# Changing a nanobody residue by residue against a Hyphomonas DUF1579 protein

The target is a DUF1579 domain-containing protein from Hyphomonas, and the sequence used may be one domain of it.

Target sequence: MITRLLGTYTGTGTWFEDSGRTCRYVISQTITRTPDGFRFAFHHTFENDDPEVDAVFDMVWSTGPLFLLKAGGTELGRGYVLDGFCHYTVELPGNLVEVSCLKTETGLKVWGSASRNKAGHAIAWTETLTG

Starting nanobody (VHH): DVQLVESGGGLVQPGGSLRLSCAASESFSEGELMAWYRQGPGEQRELVAVITDEENAKYADSVKGRFTISRDNAKNMVYLLMSNLRPEDTAVYYCNRLFEPPWGQGTQVTVSS

Structure prediction before any mutation:
């Protein structure tokens, strides 16, 4: 189930803020198998002066295709994997993040949203990764 | 670049309390997520608590009900109030923006009888 998504990916994305601001960014990302599930690690570098992002999520299988999402051992969300498609949430204080990821012939297509960014605005994004 | 400096660690008996402080060199934005992490000897760094503003926070299960994260935007400070401390809380504690490098020096907390 997860095997189709495993790999090393690079690419780009664009986020769109409800204020009308946008920003492009560069992505490196890995999806690797772990004993209890899989690990999603990514790094974002933005064209503006925004600080880089480094994140590691450990997804731990719960029931069937369902998983819990953990960062640094702390449960922050949940999701599922079906047939080369992954959807998950990250439940942060005052901020719900939703991400969908689809395996394509050449890599991944990703889209997501967050109810609140650093500036206090809702944001959505799309990403195209090769790998 | 924002500099973040942790302080307030020390040696404390089980059941005791400490307040950790994190001083930032620049003002926090309203939407910034600030976090406390900890790392015990030979262990992976754990996310202990995260806060987006003074009233909204999330905690690791291991510290819920015992630890309180807060922030004071006027003073550029983030705090971690730790109560009912246990030996397993022994670690170096780090303050940072959530998911952003780099890491500071941290502050050592040791809980021992």
């Amino acid at each position: 189930m997860i095997t189709r998504l495993l790999g090393t990916y690079t690419g780009t994305g664009t986020w769109f803020e409800d204020s009308g601001r946008t920003c492009r960014y560069v992505i490196s990302q890995t999806i690797t198998r772990t004993p209890d599930g899989f690990r999603f690690a990514f790094h974002h570098t933005f064209e503006n002066d925004d600080p880089e992002v480094d994140a590691v999520f450990d997804m731990v299988w719960s029931t069937g295709p369902l998983f819990l999402l953990k960062a640094g051992g702390t449960e922050l969300g949940r999701g599922y994997v079906l047939d080369g498609f992954c959807h998950y949430t990250v439940e942060l204080p005052g901020n719900l993040v939703e991400v969908s990821c689809l395996k394509t012939e050449t890599g991944l297509k990703v889209w997501g949203s967050a109810s609140r960014n650093k500036a206090g605005h809702a944001i959505a994004w799309t990403e195209t990764l090769t790998g | 670049d924002v500099q973040l400096v942790e302080s307030g660690g020390g040696l404390v008996q089980p059941g005791g309390s400490l307040r950790l402080s994190c001083a930032a060199s620049e003002s926090f934005s309203e939407g910034e997520l600030m976090a406390w992490y900890r790392q015990g000897p030979g262990e992976q760094r754990e996310l202990v608590a995260v806060i987006t503003d003074e009233e909204n926070a999330k905690y690791a299960d291991s510290v819920k009900g015992r630890f309180t994260i807060s922030r004071d935007n006027a003073k550029n400070m983030v705090y971690l109030l730790m109560s009912n401390l246990r030996p397993e809380d022994t670690a170096v504690y780090y303050c940072n923006r959530l998911f952003e490098p780099p890491w500071g020096q941290g502050t050592q907390v040791t809980v021992s009888s």

The target's site includes an acidic loop and strand from Asp50 to Phe57, a stretch from Ala71 to Leu76, a nonpolar patch at Leu92 and Pro93, and a basic loop carrying Arg116 and Lys118. Numbering runs sequentially along each chain and follows no antibody scheme.

All structures and effects on binding here are computational predictions, not measurements. Each mutant alters the binder and is compared with the current lead, the best design so far.

## 1. Phe99Lys

Phe99Lys, in CDR3, scores far below the starting design. The phenylalanine rests against the target's Ala55, Phe57 and Ala71, while its backbone hydrogen-bonds to that of Asp54. With lysine, the binder cannot be placed reliably, probably because a charge suits this nonpolar patch poorly.

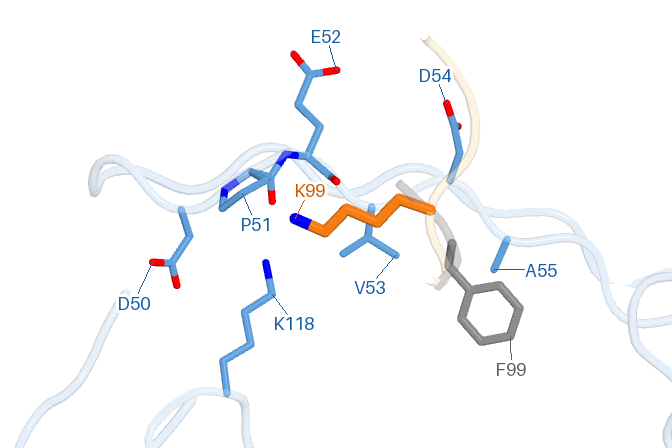
Phe99Lys overlaid on the earlier pose, with the old side chain gray, the new one orange and target residues, including Asp54 and Ala55, blue. These views use one predicted model apiece and draw its polar contacts as dashes; the text follows the consensus of the predictions, so the two can differ.

## 2. Leu98Asn

With Leu98Asn, predicted affinity falls steeply. This CDR3 leucine lies against the target's Leu92, and the mutant has no dependable binding pose. A polar amide is likely a poor substitute in a contact between hydrocarbon side chains.

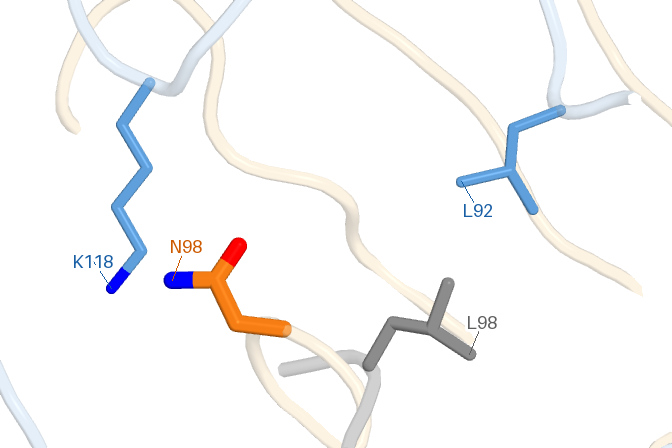
Leu98Asn overlaid on the earlier pose, with target Leu92 and Lys118.

## 3. Tyr59Arg

Tyr59Arg, in CDR2, scores level with the current lead and is not kept. Tyrosine only grazes the target's Thr74, and arginine finds no lasting partner, so little seems to be lost or gained.

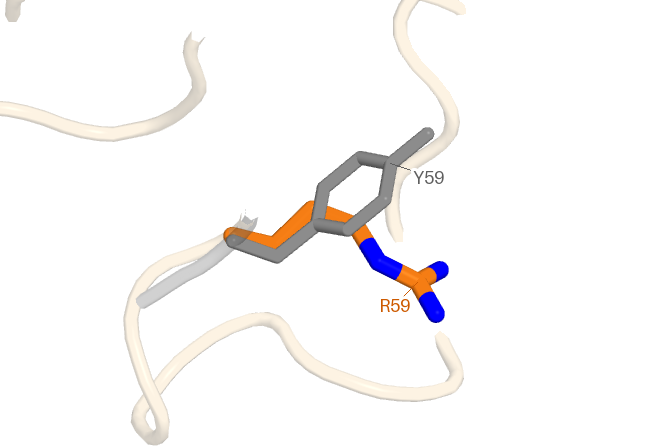
Tyr59Arg, with no target residue near enough to draw.

## 4. Phe99Thr

Phe99Thr is expected to hurt binding badly. Without the ring that meets target Ala55, Phe57 and Ala71, the pose becomes uncertain. Threonine is uncharged, which suggests that losing the large nonpolar side chain is costly in itself.

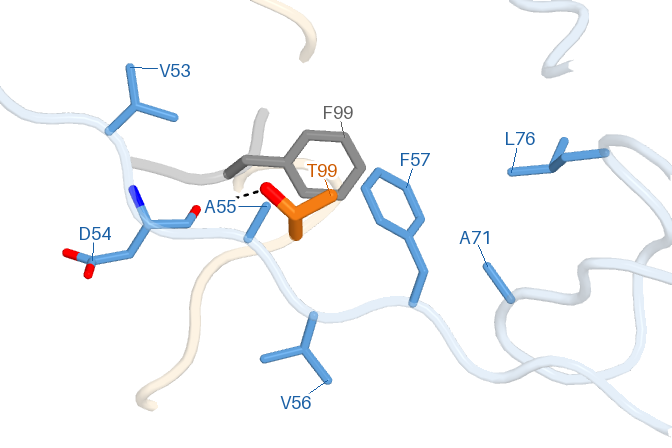
Phe99Thr with target Ala55, Phe57, Ala71 and their neighbours.

## 5. Pro101Arg

Pro101Arg, in CDR3, leaves predicted affinity about where it was. Proline touches the target's Asp54. Arginine lies against target His43 and Asp54, forms salt bridges with Glu52 and Asp54, and adds a backbone hydrogen bond to Glu52. The cost of desolvating and ordering a long charged side chain may cancel these gains, and the starting design remains the current lead.

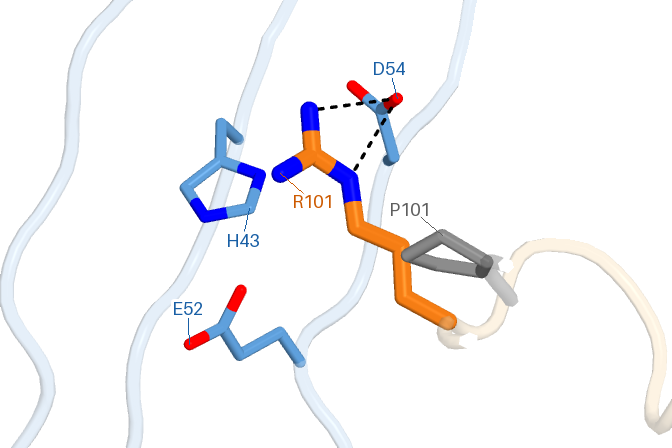
Pro101Arg with target His43, Glu52 and Asp54.

## 6. Glu100Arg

Glu100Arg is predicted to improve binding and becomes the current lead. This CDR3 glutamate contacts the target's Pro51 and forms a salt bridge with Lys118. Arginine gives up the bridge, stays against Pro51 and hydrogen-bonds to its backbone. That bond, and a positive charge near the target's acidic loop, plausibly outweigh the lost pairing.

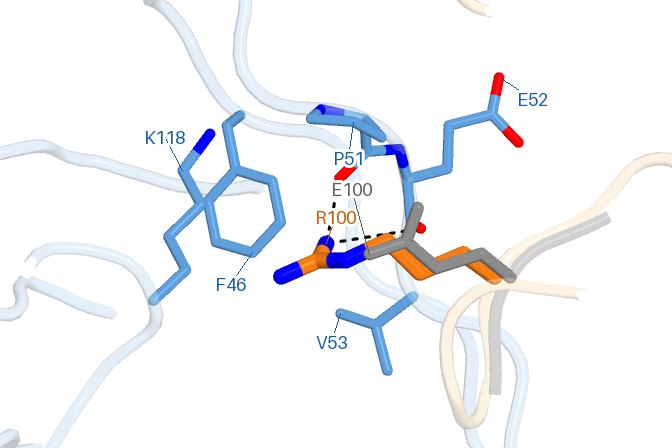
Glu100Arg with target Phe46, Pro51, Glu52, Val53 and Lys118.

## 7. Glu30Trp

Glu30Trp, in CDR1, scores below the current lead. The glutamate, salt-bridged to target Arg116 in the starting design, now only brushes Arg116 and Lys118. Tryptophan skims the same loop without settling on it. Elsewhere, binder Asn56 leaves target Pro93, and binder Arg100 comes near the like-charged target Lys118, so the bulky ring may disturb the wider fit.

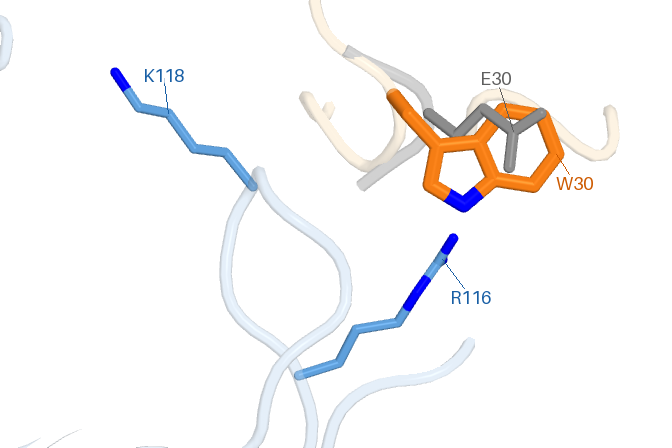
Glu30Trp with target Arg116 and Lys118.

## 8. Phe99Arg

Predicted affinity falls sharply with Phe99Arg. The phenylalanine's fit against target Ala55, Phe57 and Ala71 gives way to an unreliable pose. Arginine is large and has a flat end, but its charged group apparently cannot stand in for a nonpolar ring.

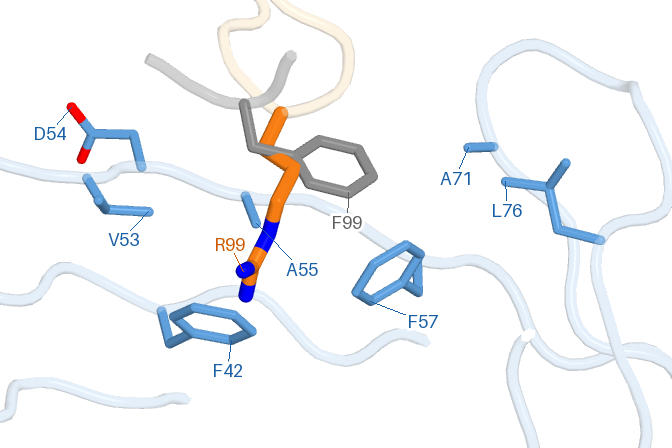
Phe99Arg among target residues including Phe42, Ala55, Phe57 and Ala71.

## 9. Phe99Leu

Phe99Leu scores far below the current lead. Although leucine is hydrophobic, it too yields no trustworthy pose. The target patch around Phe57 seems to need the size or aromatic shape of phenylalanine as well as its nonpolar character.

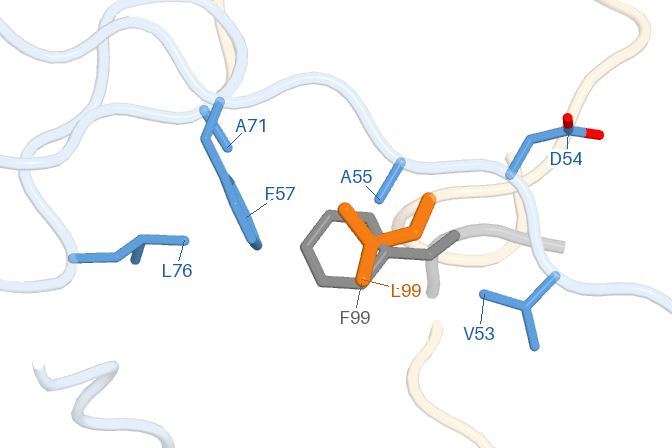
Phe99Leu among target residues including Ala55, Phe57, Ala71 and Leu76.

## 10. Leu33Val

Leu33Val, in CDR1, is expected to make little difference and is not carried forward. Leucine sits against the target's Leu92, which the shorter valine hardly reaches. Close packing from this position appears dispensable.

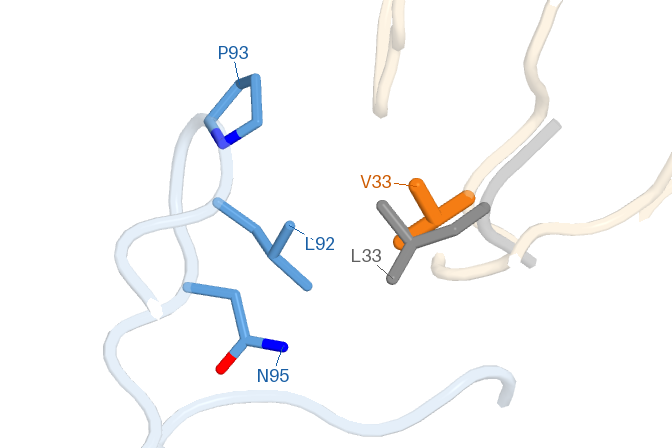
Leu33Val with target Leu92, Pro93 and Asn95.

## 11. Ser29Phe

Ser29Phe is predicted to impair binding. This CDR1 serine hydrogen-bonds to the backbone of target Lys118, whereas phenylalanine holds no consistent contact. Binder Asn56 also loses its contact with target Pro93. The change seems to remove a polar interaction and offer nothing in return.

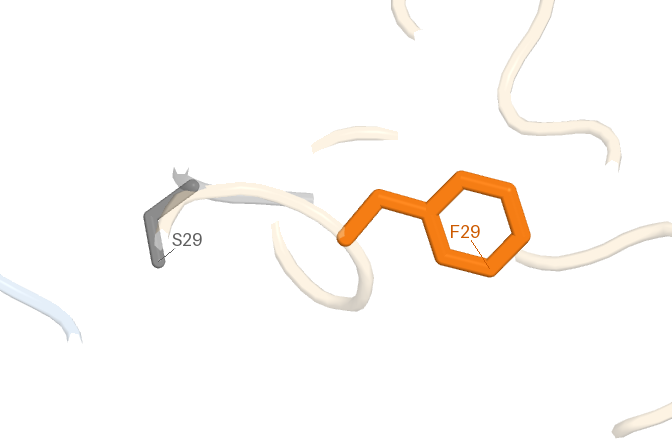
Ser29Phe, with the old binder overlaid on the new pose and no target residue close enough to show.

## 12. Asn56Gln

With Asn56Gln, in CDR2, predicted affinity falls. Asparagine rests on the target's Pro93, while glutamine only grazes Pro93 and Gly94. Both carry an amide, so the extra length is the likely problem.

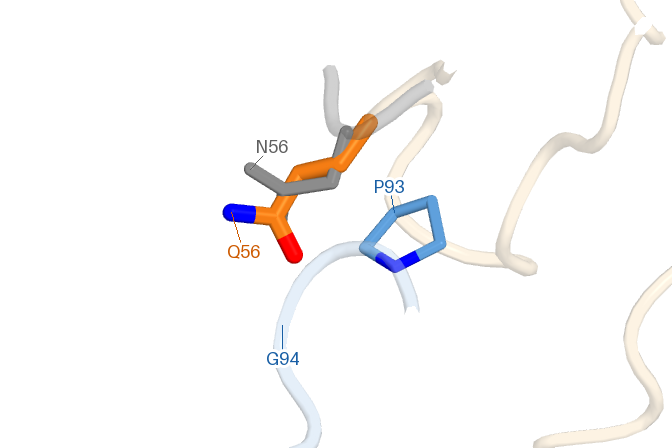
Asn56Gln with target Pro93 and Gly94.

## 13. Pro101Ile

Pro101Ile scores above the current lead and is kept alongside Glu100Arg. Like proline in this background, isoleucine lies against target Glu52 and Asp54. It also has the backbone NH that proline lacks, and forms a main-chain hydrogen bond with Glu52. Binder Arg100 gains contact with target Val53, while binder Asn56 parts from target Pro93, evidently a tolerable loss here.

Pro101Arg makes the same backbone bond in an earlier background with no predicted gain, so the bond alone may not suffice. Isoleucine's branched side chain, which favors extended backbones, may supply the rest.

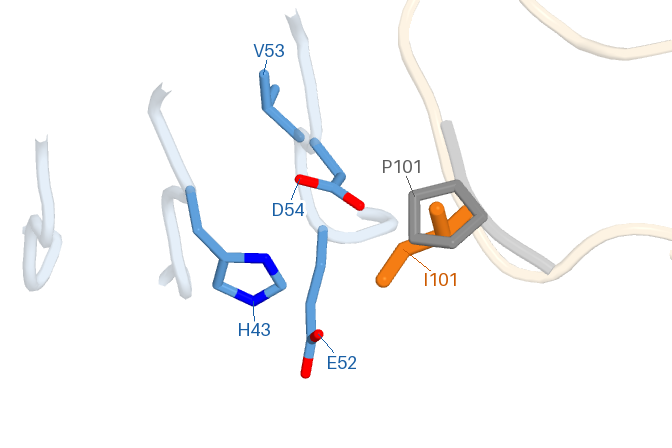
Pro101Ile with target His43, Glu52, Val53 and Asp54.

## 14. Ser29Leu

Ser29Leu is expected to hurt binding. In the current lead, serine touches target Lys118 only lightly, and leucine has no stable contact. So small a difference explains little, but together with Ser29Phe it suggests that bulky nonpolar residues are ill suited here.

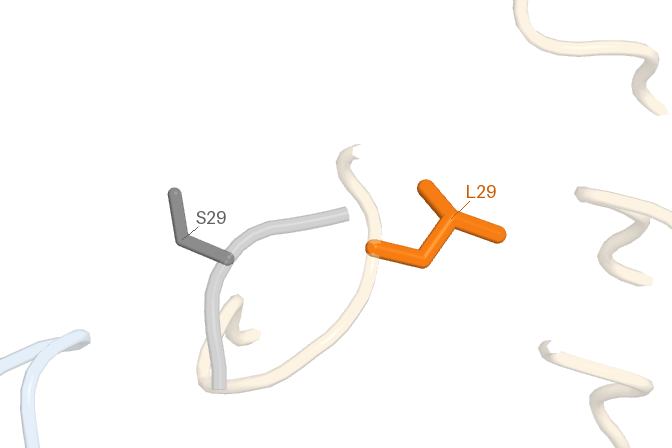
Ser29Leu, with the old binder overlaid on the new pose and no target residue within drawing range.

## 15. Ala57Ile

Predicted affinity rises with Ala57Ile, in CDR2, and the change joins the current lead. Both side chains merely brush the target's Pro93, but other contacts shift. Binder Thr52 gains a hydrogen bond to the Pro93 backbone, binder Asn56 returns to Pro93, and framework Leu47 trades target Leu76 for Gly72. Binder Lys58 loses its hydrogen bond to the backbone of target Glu91, and binder Ala60 leaves target Thr74. The benefit is probably indirect, through a reseating of CDR2.

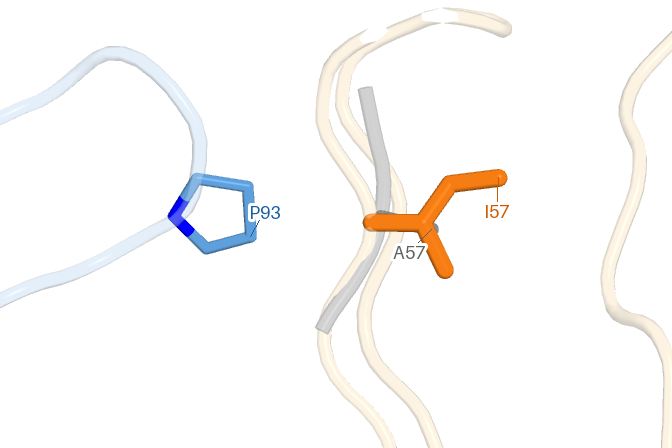
Ala57Ile with target Pro93.

## 16. Glu30Asp

Glu30Asp scores on a par with the current lead, which stays unchanged. Glutamate skims target Arg116 and Lys118, and aspartate skims only Arg116. Both keep a negative charge near this basic loop, which may be why length matters little.

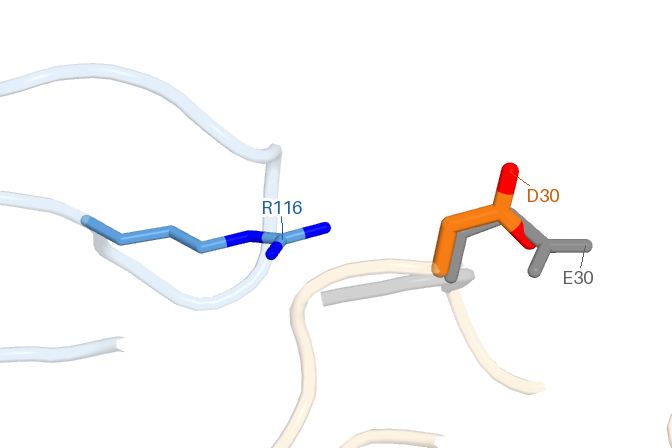
Glu30Asp with target Arg116.

## 17. Gly31Trp

Gly31Trp, in CDR1, is predicted neither to improve nor to impair binding, and is not adopted. Glycine makes a main-chain hydrogen bond with target Lys118. Tryptophan loses it but spreads over target Arg116, Lys118, Ala119 and Gly120, apparently an even trade.

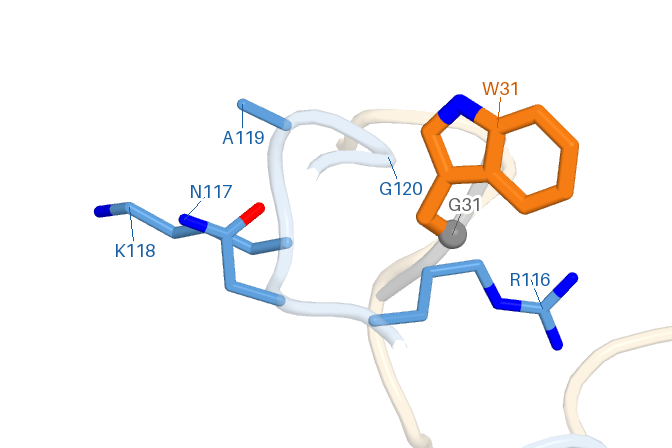
Gly31Trp with the target loop from Arg116 to Gly120.

## The final design

The best design carries Ala57Ile + Glu100Arg + Pro101Ile. It scores far above the starting nanobody, and its interface is predicted with confidence.

Final sequence: DVQLVESGGGLVQPGGSLRLSCAASESFSEGELMAWYRQGPGEQRELVAVITDEENIKYADSVKGRFTISRDNAKNMVYLLMSNLRPEDTAVYYCNRLFRIPWGQGTQVTVSS

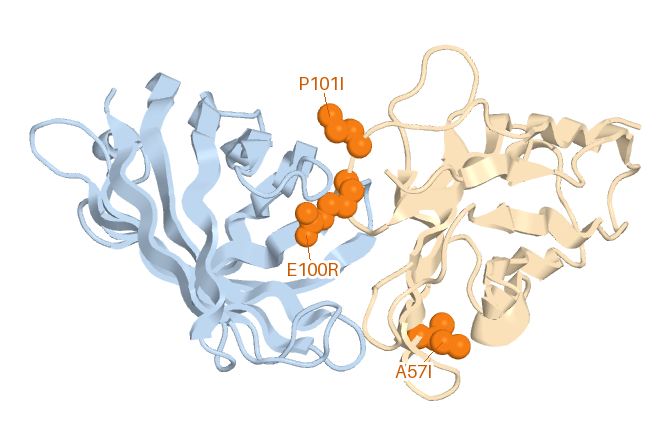
The final complex, with the target pale blue, the binder pale orange and the side chains of Ile57, Arg100 and Ile101 as orange spheres.

## What this target wants from a binder

The predictions favor a nonpolar core in CDR3, with Phe99 against the target's Ala55, Phe57 and Ala71, and Leu98 against its Leu92. Beside that core, they prefer arginine at binder position 100 and isoleucine at 101, which hydrogen-bond to the target's backbone at Pro51 and Glu52.

In CDR2, they favor the short amide of Asn56 on target Pro93, with isoleucine at 57 in what looks like a supporting role. In CDR1, small polar Ser29 and an acidic residue at 30 suit the target's basic loop, while tryptophan at 31 and valine at 33 are tolerated. Binder Leu47, Val50, Thr52 and Lys58 also meet the target, but no mutant tests them.

The predictions argue most strongly against replacing Phe99, even with leucine, or putting a polar residue such as asparagine at 98. They also disfavor bulky nonpolar side chains at 29 and 30, and a longer amide at 56.